# Mutating a nanobody against a Bdellovibrionales YceI family protein

The starting design is a 121-residue nanobody (VHH), modelled with all three CDRs against a YceI family protein from a Bdellovibrionales bacterium. Structures and outcomes alike are computed, with no lab measurement behind them. Residues are numbered sequentially along each chain, not by an antibody scheme.

Target: MTVGFGKQLSLLVAAVAVTLMTQTASAAAVAQAGQYEIDGAHTNIGFEVSHLGFSLVVGRFNTFSGHIQFNPNGESSVVAEIDVASVDTNQKRRDQHLRSPDFFDASRFPKMRYQSTSVDYDQDGNPKTVHGTLSLHGVEKEVSLAVTPIGAGQDPFGDVRTGYQAKALIKRSDFGMSNLLAVAGDEVAITINIEGILQ

Starting nanobody: EVQLVESGGGTVQPGGSLRLSCEVSGTFFLILSAGWDRQAPGKQRELVATIFFGGGTKYADSVKGRFAISRDKDKNTVYLEMNNLKPEDTAVYYCDVFYVDFTLLRESASWGQGTQVTVSS

Co-folded model of the target and the binder:
Amino acid sequence: MTVGFGKQLSLLVAAVAVTLMTQTASAAAVAQAGQYEIDGAHTNIGFEVSHLGFSLVVGRFNTFSGHIQFNPNGESSVVAEIDVASVDTNQKRRDQHLRSPDFFDASRFPKMRYQSTSVDYDQDGNPKTVHGTLSLHGVEKEVSLAVTPIGAGQDPFGDVRTGYQAKALIKRSDFGMSNLLAVAGDEVAITINIEGILQ
Amino acid sequence: EVQLVESGGGTVQPGGSLRLSCEVSGTFFLILSAGWDRQAPGKQRELVATIFFGGGTKYADSVKGRFAISRDKDKNTVYLEMNNLKPEDTAVYYCDVFYVDFTLLRESASWGQGTQVTVSS
């Protein structure tokens, strides 16, 4: 009663085990070197700031542009420009206030800009840290971005893409925005999810 | 919560002046911004003027140079000086505030019941 079905069952278990053992996770692919334009439809520039010490207000900037020069064997760079009037916290009255002289002062300082100065790489050749200058509210400060590669490769339509998440923590008071610190905290957590399209 | 008491509306001839007042009262609140909206019959409500926590102001283009918003922080009162009034300024004017309610631990918005301003000969 063990003939045929026992052998087929044993062979089936061995085949499944071998298939599962040969499936390994891959590291995130390294992007192809070149110039990338930011894909605004698949990029978000977000921030979080504490509200009264109890919760986080989430905001984003809806209007921006930039480009990435990726060279894993040399100097990579990133330049981004953000229209501060595009701030969006999903509250019209708060967004109006953020554009005022109390905060961004968007009529006087309409643009926020980041320009990289150097890029550190991990052992696989992916960006790990971007060092650069943030220009915000008429103030320039060095701000480093912690970078996590998400993916890279050709999409189904033939475009070559790369994707990263970048994070930073800044203090808004360092940029001359010190109003209402008891209401909205000083630390601003920045999260950027970015896709670029090779040109 | 806060209460808003508006005053100073009325009927004036073209070229006339009015001063609107809005007294804000309540417990344990902080005004983040305050202002005036208006609504003419059959029109959407529009922003007229805003004063922010730090003292900055913003005006609708239609009223720049004729209207001035100000406040008295000690009285929690917001004013709108309206000069060189025109028939198109005829509307119900609403005081509005955006504030932190420390009892509820949240931002809130409130507006008044409105005061009529009529500019006619």
């Amino acid at each position: 009663m063990t003939v045929g079905f026992g052998k087929q069952l044993s062979l089936l278990v061995a085949a499944v085990a071998v298939t599962l053992m040969t499936q390994t996770a891959s590291a995130a692919a390294v992007a192809q070197a070149g110039q990338y334009e930011i894909d605004g439809a698949h990029t978000n520039i977000g921030f979080e700031v504490s509200h009264l010490g109890f919760s986080l207000v989430v905001g984003r900037f809806n209007t921006f542009s930039g480009h990435i020069q990726f060279n894993p064997n040399g100097e990579s760079s990133v330049v981004a420009e953000i229209d501060v009037a595009s701030v969006d916290t999903n509250q019209k009255r708060r967004d109006q206030h953020l554009r005022s002289p109390d905060f961004f002062d968007a009529s006087r300082f309409p643009k926020m800009r980041y320009q990289s100065t150097s890029v550190d790489y991990d052992q696989d050749g992916n960006p790990k840290t971007v060092h650069g200058t943030l220009s915000l509210h008429g103030v320039e400060k060095e701000v480093s971005l912690a970078v996590t590669p998400i993916g890279a490769g050709q999409d189904p339509f033939g475009d070559v893409r790369t994707g990263y998440q970048a994070k930073a923590l800044i203090k808004r008071s360092d940029f001359g925005m010190s109003n209402l610190l008891a209401v909205a905290g000083d630390e601003v957590a920045i999260t950027i999810n970015i896709e670029g399209i090779l040109q | 919560e806060v209460q808003l008491v508006e005053s100073g509306g009325g009927t004036v001839q073209p070229g006339g002046s009015l001063r609107l007042s809005c007294e804000v009262s309540g417990t344990f609140f902080l005004i983040l911004s305050a202002g005036w909206d208006r609504q003419a019959p059959g029109k959407q409500r529009e922003l007229v003027a805003t004063i922010f926590f730090g003292g900055g102001t913003k005006y609708a283009d239609s009223v720049k140079g004729r209207f001035a918003i100000s406040r008295d922080k000690d009285k929690n009162t917001v004013y709108l000086e309206m000069n060189n009034l025109k028939p198109e300024d005829t509307a119900v004017y609403y005081c509005d505030v955006f504030y932190v309610d420390f009892t509820l631990l949240r931002e809130s918005a409130s507006w008044g019941q409105g005061t009529q301003v009529t500019v006619s000969s």

The nanobody straddles a helical stretch of the target. In CDR1, Leu32 lies against target His97 and Leu180. In CDR2, Phe52 covers target Gln96, His97 and Ser100, while Phe53 touches target Leu180 and, like Gly54, makes a backbone hydrogen bond to target Asp102.

In CDR3, Asp96 forms a salt bridge with target Arg93, and Phe98 rests on target Gln91, Arg93 and Arg94. The binder's Val100 and Leu105 flank target Leu52, reaching target Val183 and Phe54 respectively, and its Glu107 meets target His51.

Each round mutates the best design so far, called the reference.

## Round 1: E107T

E107T is predicted to leave the binder holding the target less tightly. Threonine keeps the hydrogen bond to target His51, on a strand, but loses glutamate's packing against it. A short, neutral side chain seems a poorer match here, and Glu107 stays.

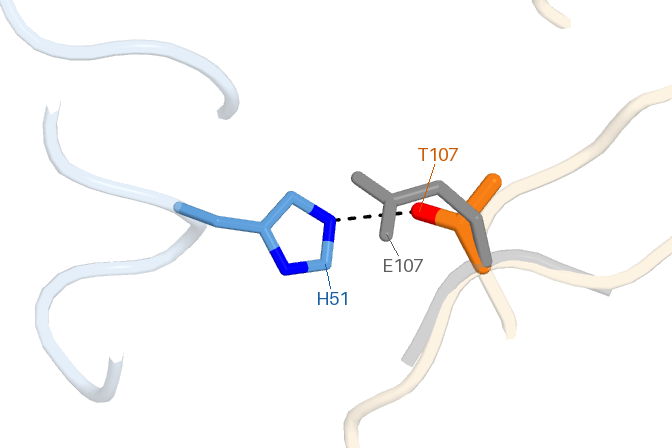
E107T beside target His51, with the old binder laid onto the new pose, the old side chain gray, the new one orange and target residues blue. In every panel, a dashed line is a polar contact in that particular model; the discussion ignores those that don't recur across predictions.

## Round 2: F52D/V97R

F52D/V97R raises a flag for a large predicted loss of affinity. The variant has no reliable pose, so its contacts cannot be read. Aspartate removes the ring covering target Gln96, His97 and Ser100, while arginine adds positive charge where the binder's Val97 grazed target Arg93. Either could be responsible, and neither is kept.

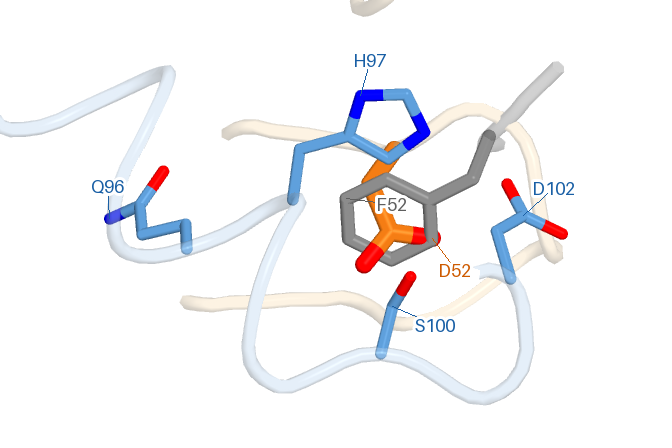
F52D with target Gln96, His97, Ser100 and Asp102.

## Round 3: F52L/V100M

The F52L/V100M variant is computed to bind far less strongly than the reference. Again the model cannot place it with confidence. Both mutations preserve hydrophobicity, so shape may be the issue: leucine lacks a flat ring to lay over target His97, and methionine may not fit valine's place beside target Leu52 and Val183. The pair is dropped.

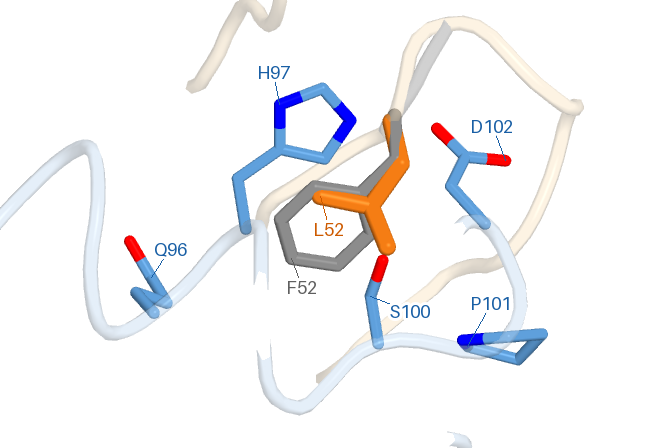
F52L with target Gln96, His97, Ser100, Pro101 and Asp102, the variant laid onto the earlier design's pose.

## Round 4: G35E

G35E probably tightens binding, going by the prediction. The binder's Gly35, in CDR1, makes no lasting contact with the target. Glutamate reaches the helix, lying along target Arg93, forming a salt bridge with it and hydrogen-bonding to target Gln96. The gain plausibly comes from filling unused space with a polar side chain. This variant becomes the reference.

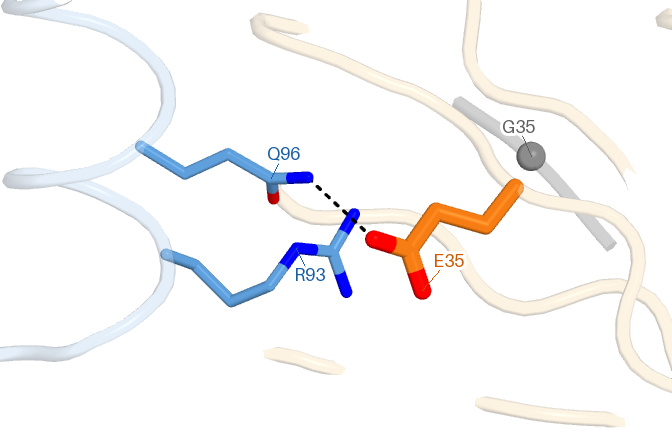
G35E with target Arg93 and Gln96.

## Round 5: L105S/R106D

L105S/R106D is flagged for a predicted drop in affinity. The binder's Ser105 still touches target Phe54 but gives up leucine's contact with target Leu52. Position 106 only skims target His51 and Leu52, as arginine or aspartate. Lost hydrophobic cover is the visible explanation, though the charge reversal could contribute. The reference stands.

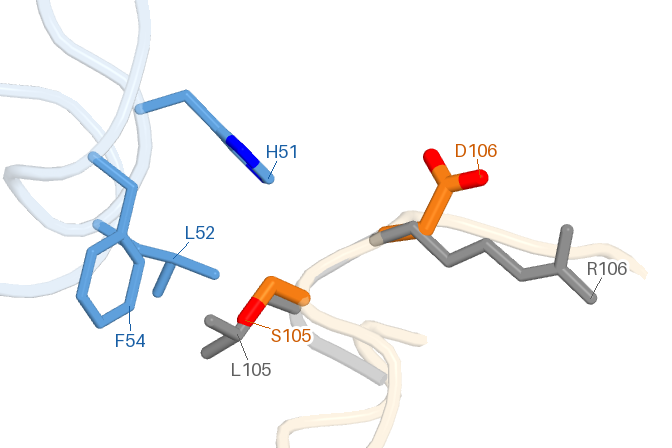
L105S/R106D with target His51, Leu52 and Phe54.

## Round 6: L32G/L105R

The L32G/L105R variant is expected to bind much more weakly than the reference. No dependable pose emerges. Glycine removes the side chain that lay on target His97 and Leu180, and arginine brings a charge to the hydrophobic patch of target Leu52 and Phe54. Both look costly, but their effects cannot be separated. Both leucines stay.

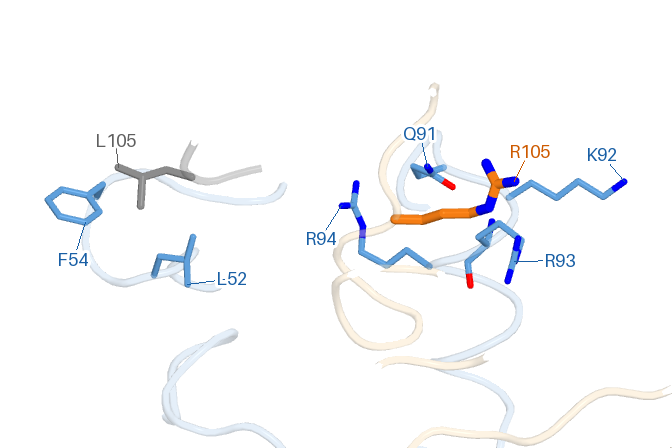
L105R with target Leu52, Phe54, Gln91, Lys92, Arg93 and Arg94, the variant laid onto the earlier design's pose.

## Round 7: F53Y/A109E

F53Y/A109E is predicted to give the binder a tighter hold. The binder's Tyr53 does what phenylalanine did, touching target Leu180 and keeping the backbone hydrogen bond to target Asp102. In CDR3, where Ala109 had no steady partner, glutamate packs against target Arg93 and forms a salt bridge with it. That ion pair is a tempting explanation, but neither mutation is tested alone. Both enter the reference.

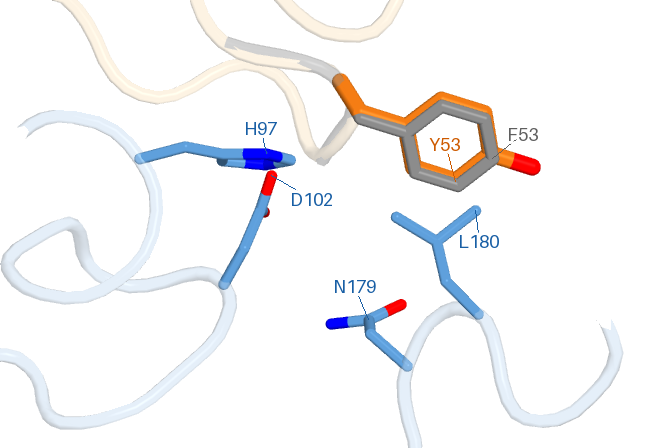
F53Y with target His97, Asp102, Asn179 and Leu180.

## Round 8: F52M/Y53R

For F52M/Y53R, the prediction flags a steep fall in affinity. The model finds no convincing pose. The pair replaces neighbouring CDR2 rings with flexible chains, which may cover the surface from target Gln96 and His97 across to Leu180 less well. Neither mutation is carried forward.

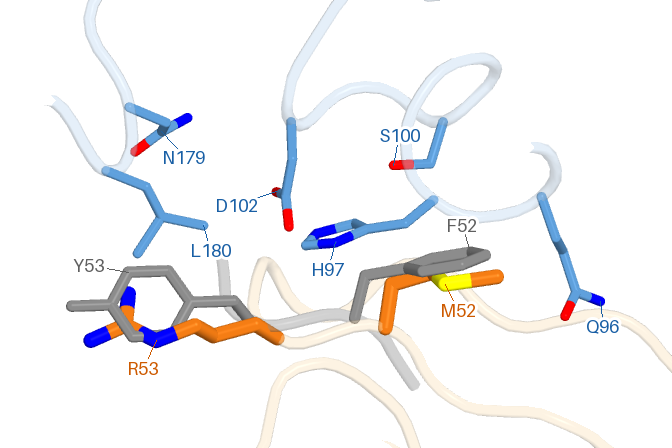
F52M/Y53R with target Gln96, His97, Ser100, Asp102, Asn179 and Leu180.

## Round 9: R106L

The R106L variant is computed to bind about as strongly as the reference. The binder's Arg106 brushes target His51 and Leu52, and leucine brushes only His51. The position appears peripheral, which fits its indifference to losing a charge. Arg106 is retained.

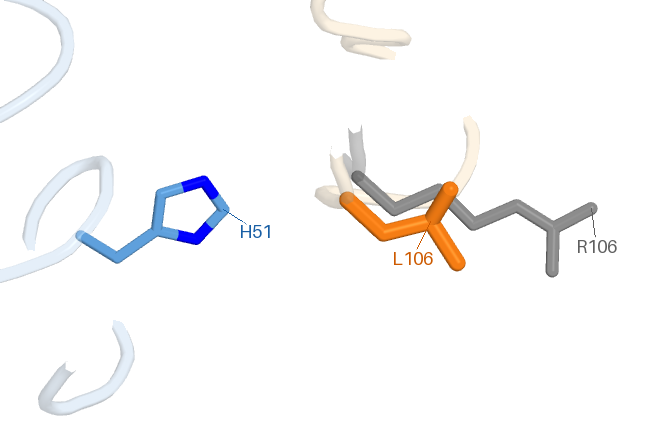
R106L with target His51.

## Round 10: V97K/F102Y

V97K/F102Y is expected to loosen binding greatly. The binder's Lys97 only grazes target Arg93, as valine did, and tyrosine loses the light touch of the binder's Phe102 on target Leu52. A backbone hydrogen bond that the reference makes between binder Ser33 and target Arg93 also disappears. These small changes hardly explain so large a loss, though repulsion between lysine and arginine may contribute. The pair is discarded.

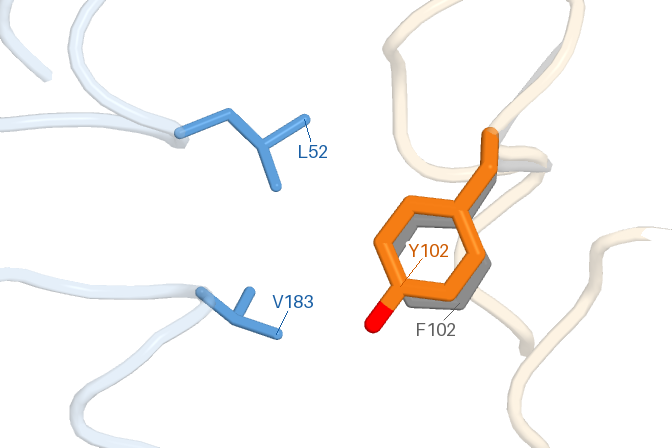
F102Y with target Leu52 and Val183.

## Round 11: D96M/E107H

D96M/E107H carries a flag for sharply lower predicted affinity. The binder's Met96 rests against target Arg93 but cannot replace aspartate's salt bridge. Its His107 keeps the hydrogen bond and packing with target His51, yet loses the salt bridge to target Arg94 that Glu107 makes in the current reference.

Target Arg93 also loses its hydrogen bonds with binder Ser33 and its packing with binder Glu35. Removing acids from a basic patch is the likely cause, and the reference is unchanged.

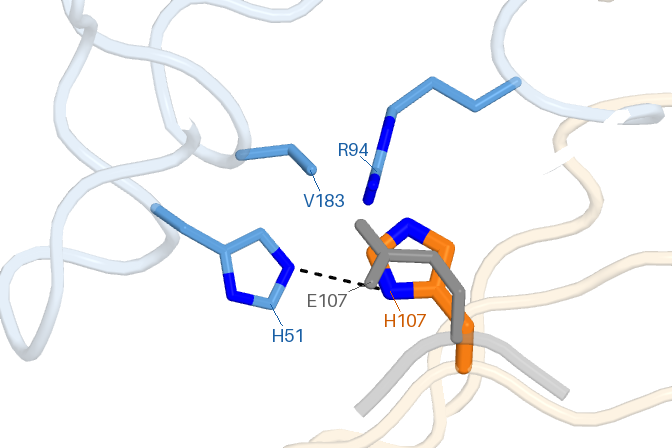
E107H with target His51, Arg94 and Val183.

## Round 12: E35Q/Y53W

The E35Q/Y53W variant is predicted to bind more strongly than the reference. By now the binder's Glu35 only packs on target Arg93, without its earlier salt bridge, and glutamine preserves that contact. The binder's Trp53 keeps the backbone hydrogen bond to target Asp102 and spreads beyond Leu180 onto Asp102 and Asn179. The broader ring may account for the gain, although the mutations are not separated. Both are carried forward.

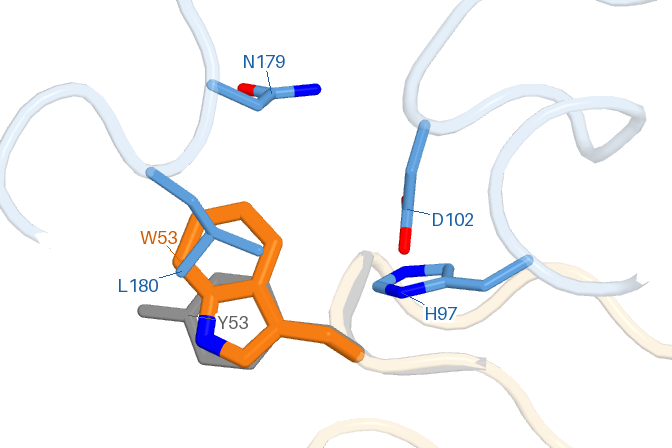
Y53W with target His97, Asp102, Asn179 and Leu180.

## Round 13: E107H

On its own, E107H leaves the binder with a far weaker predicted grip. The contacts with target His51 survive, and binder Leu32 even regains its contact with target Leu180, but the salt bridge to target Arg94 is gone. Since threonine also fared worse here, the position seems to need glutamate's charge and reach, beyond a hydrogen bond to His51. Glu107 stays.

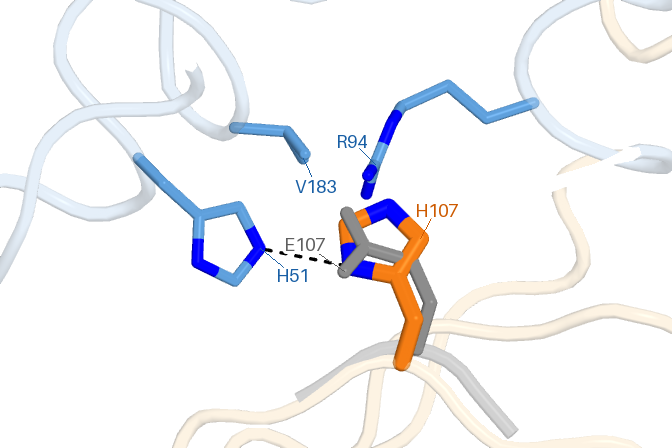
E107H with target His51, Arg94 and Val183.

## Round 14: W53I

W53I is flagged for a major loss of computed affinity. Isoleucine still touches target Leu180, but the packing on target Asp102 and Asn179 is lost, along with the backbone hydrogen bond to Asp102. Phenylalanine, tyrosine and tryptophan all support that bond, so a ring may help seat CDR2 in a way that a β-branched chain cannot. Trp53 is kept.

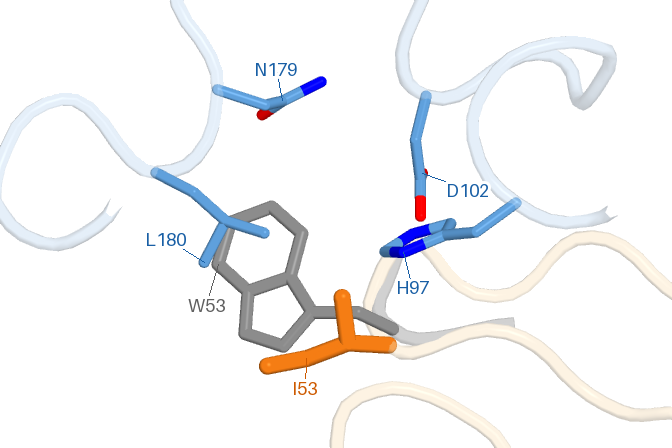
W53I with target His97, Asp102, Asn179 and Leu180.

## Round 15: D96M

The D96M variant is expected to bind far less strongly than the reference. As in round 11, the salt bridge to target Arg93 gives way to packing alone, and binder Ser33 loses its hydrogen bonds to that arginine. Binder Gln35 trades packing on Arg93 for a hydrogen bond, evidently without compensating. Asp96 appears to hold the arginine where its other partners can reach it, and it stays.

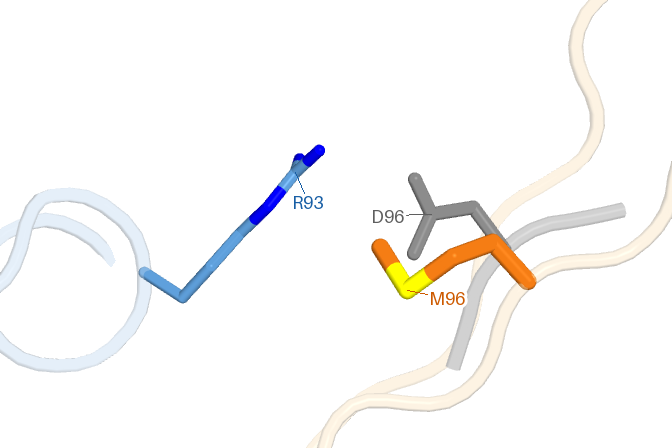
D96M with target Arg93.

## The resulting design

The best design overall comes from round 12 and differs from the start by G35Q/F53W/A109E. Its interface is modelled with confidence, and its predicted binding is far stronger than the starting nanobody's.

Final nanobody: EVQLVESGGGTVQPGGSLRLSCEVSGTFFLILSAQWDRQAPGKQRELVATIFWGGGTKYADSVKGRFAISRDKDKNTVYLEMNNLKPEDTAVYYCDVFYVDFTLLRESESWGQGTQVTVSS

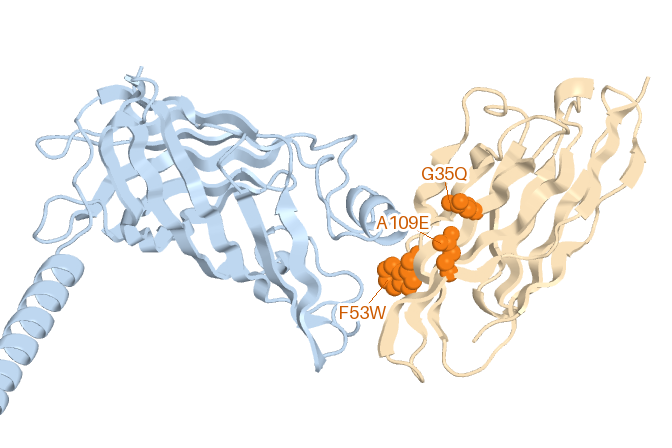
The whole final complex, with the target pale blue, the binder pale orange and side chains that differ from the start as orange spheres.

## What this target wants from a binder

The predictions favor acidic partners for the target's helical arginines: binder Asp96 for Arg93, and binder Glu107 for Arg94 and nearby His51. Single mutations support both. Binder Glu109, Ser33, Gln35 and Phe98 complete the surroundings of Arg93, and position 35 accommodates either glutamate or glutamine.

In CDR2, they favor aromatic rings. Binder position 53 takes a ring against target Leu180, with tryptophan also covering Asp102 and Asn179, while the backbone at 53 and 54 bonds to Asp102. Binder Phe52 looks worth keeping over target Gln96, His97 and Ser100, although its replacements all come paired with other mutations.

The same caveat applies to the binder's other hydrophobic residues: Leu32 on target His97, and Val100, Phe102 and Leu105 around target Leu52. Binder position 106 appears to offer some freedom.

The predictions argue against neutralizing binder positions 96 or 107 and against replacing the ring at 53 with isoleucine. More tentatively, they disfavor a positive charge at 97 and a polar or charged side chain at 105.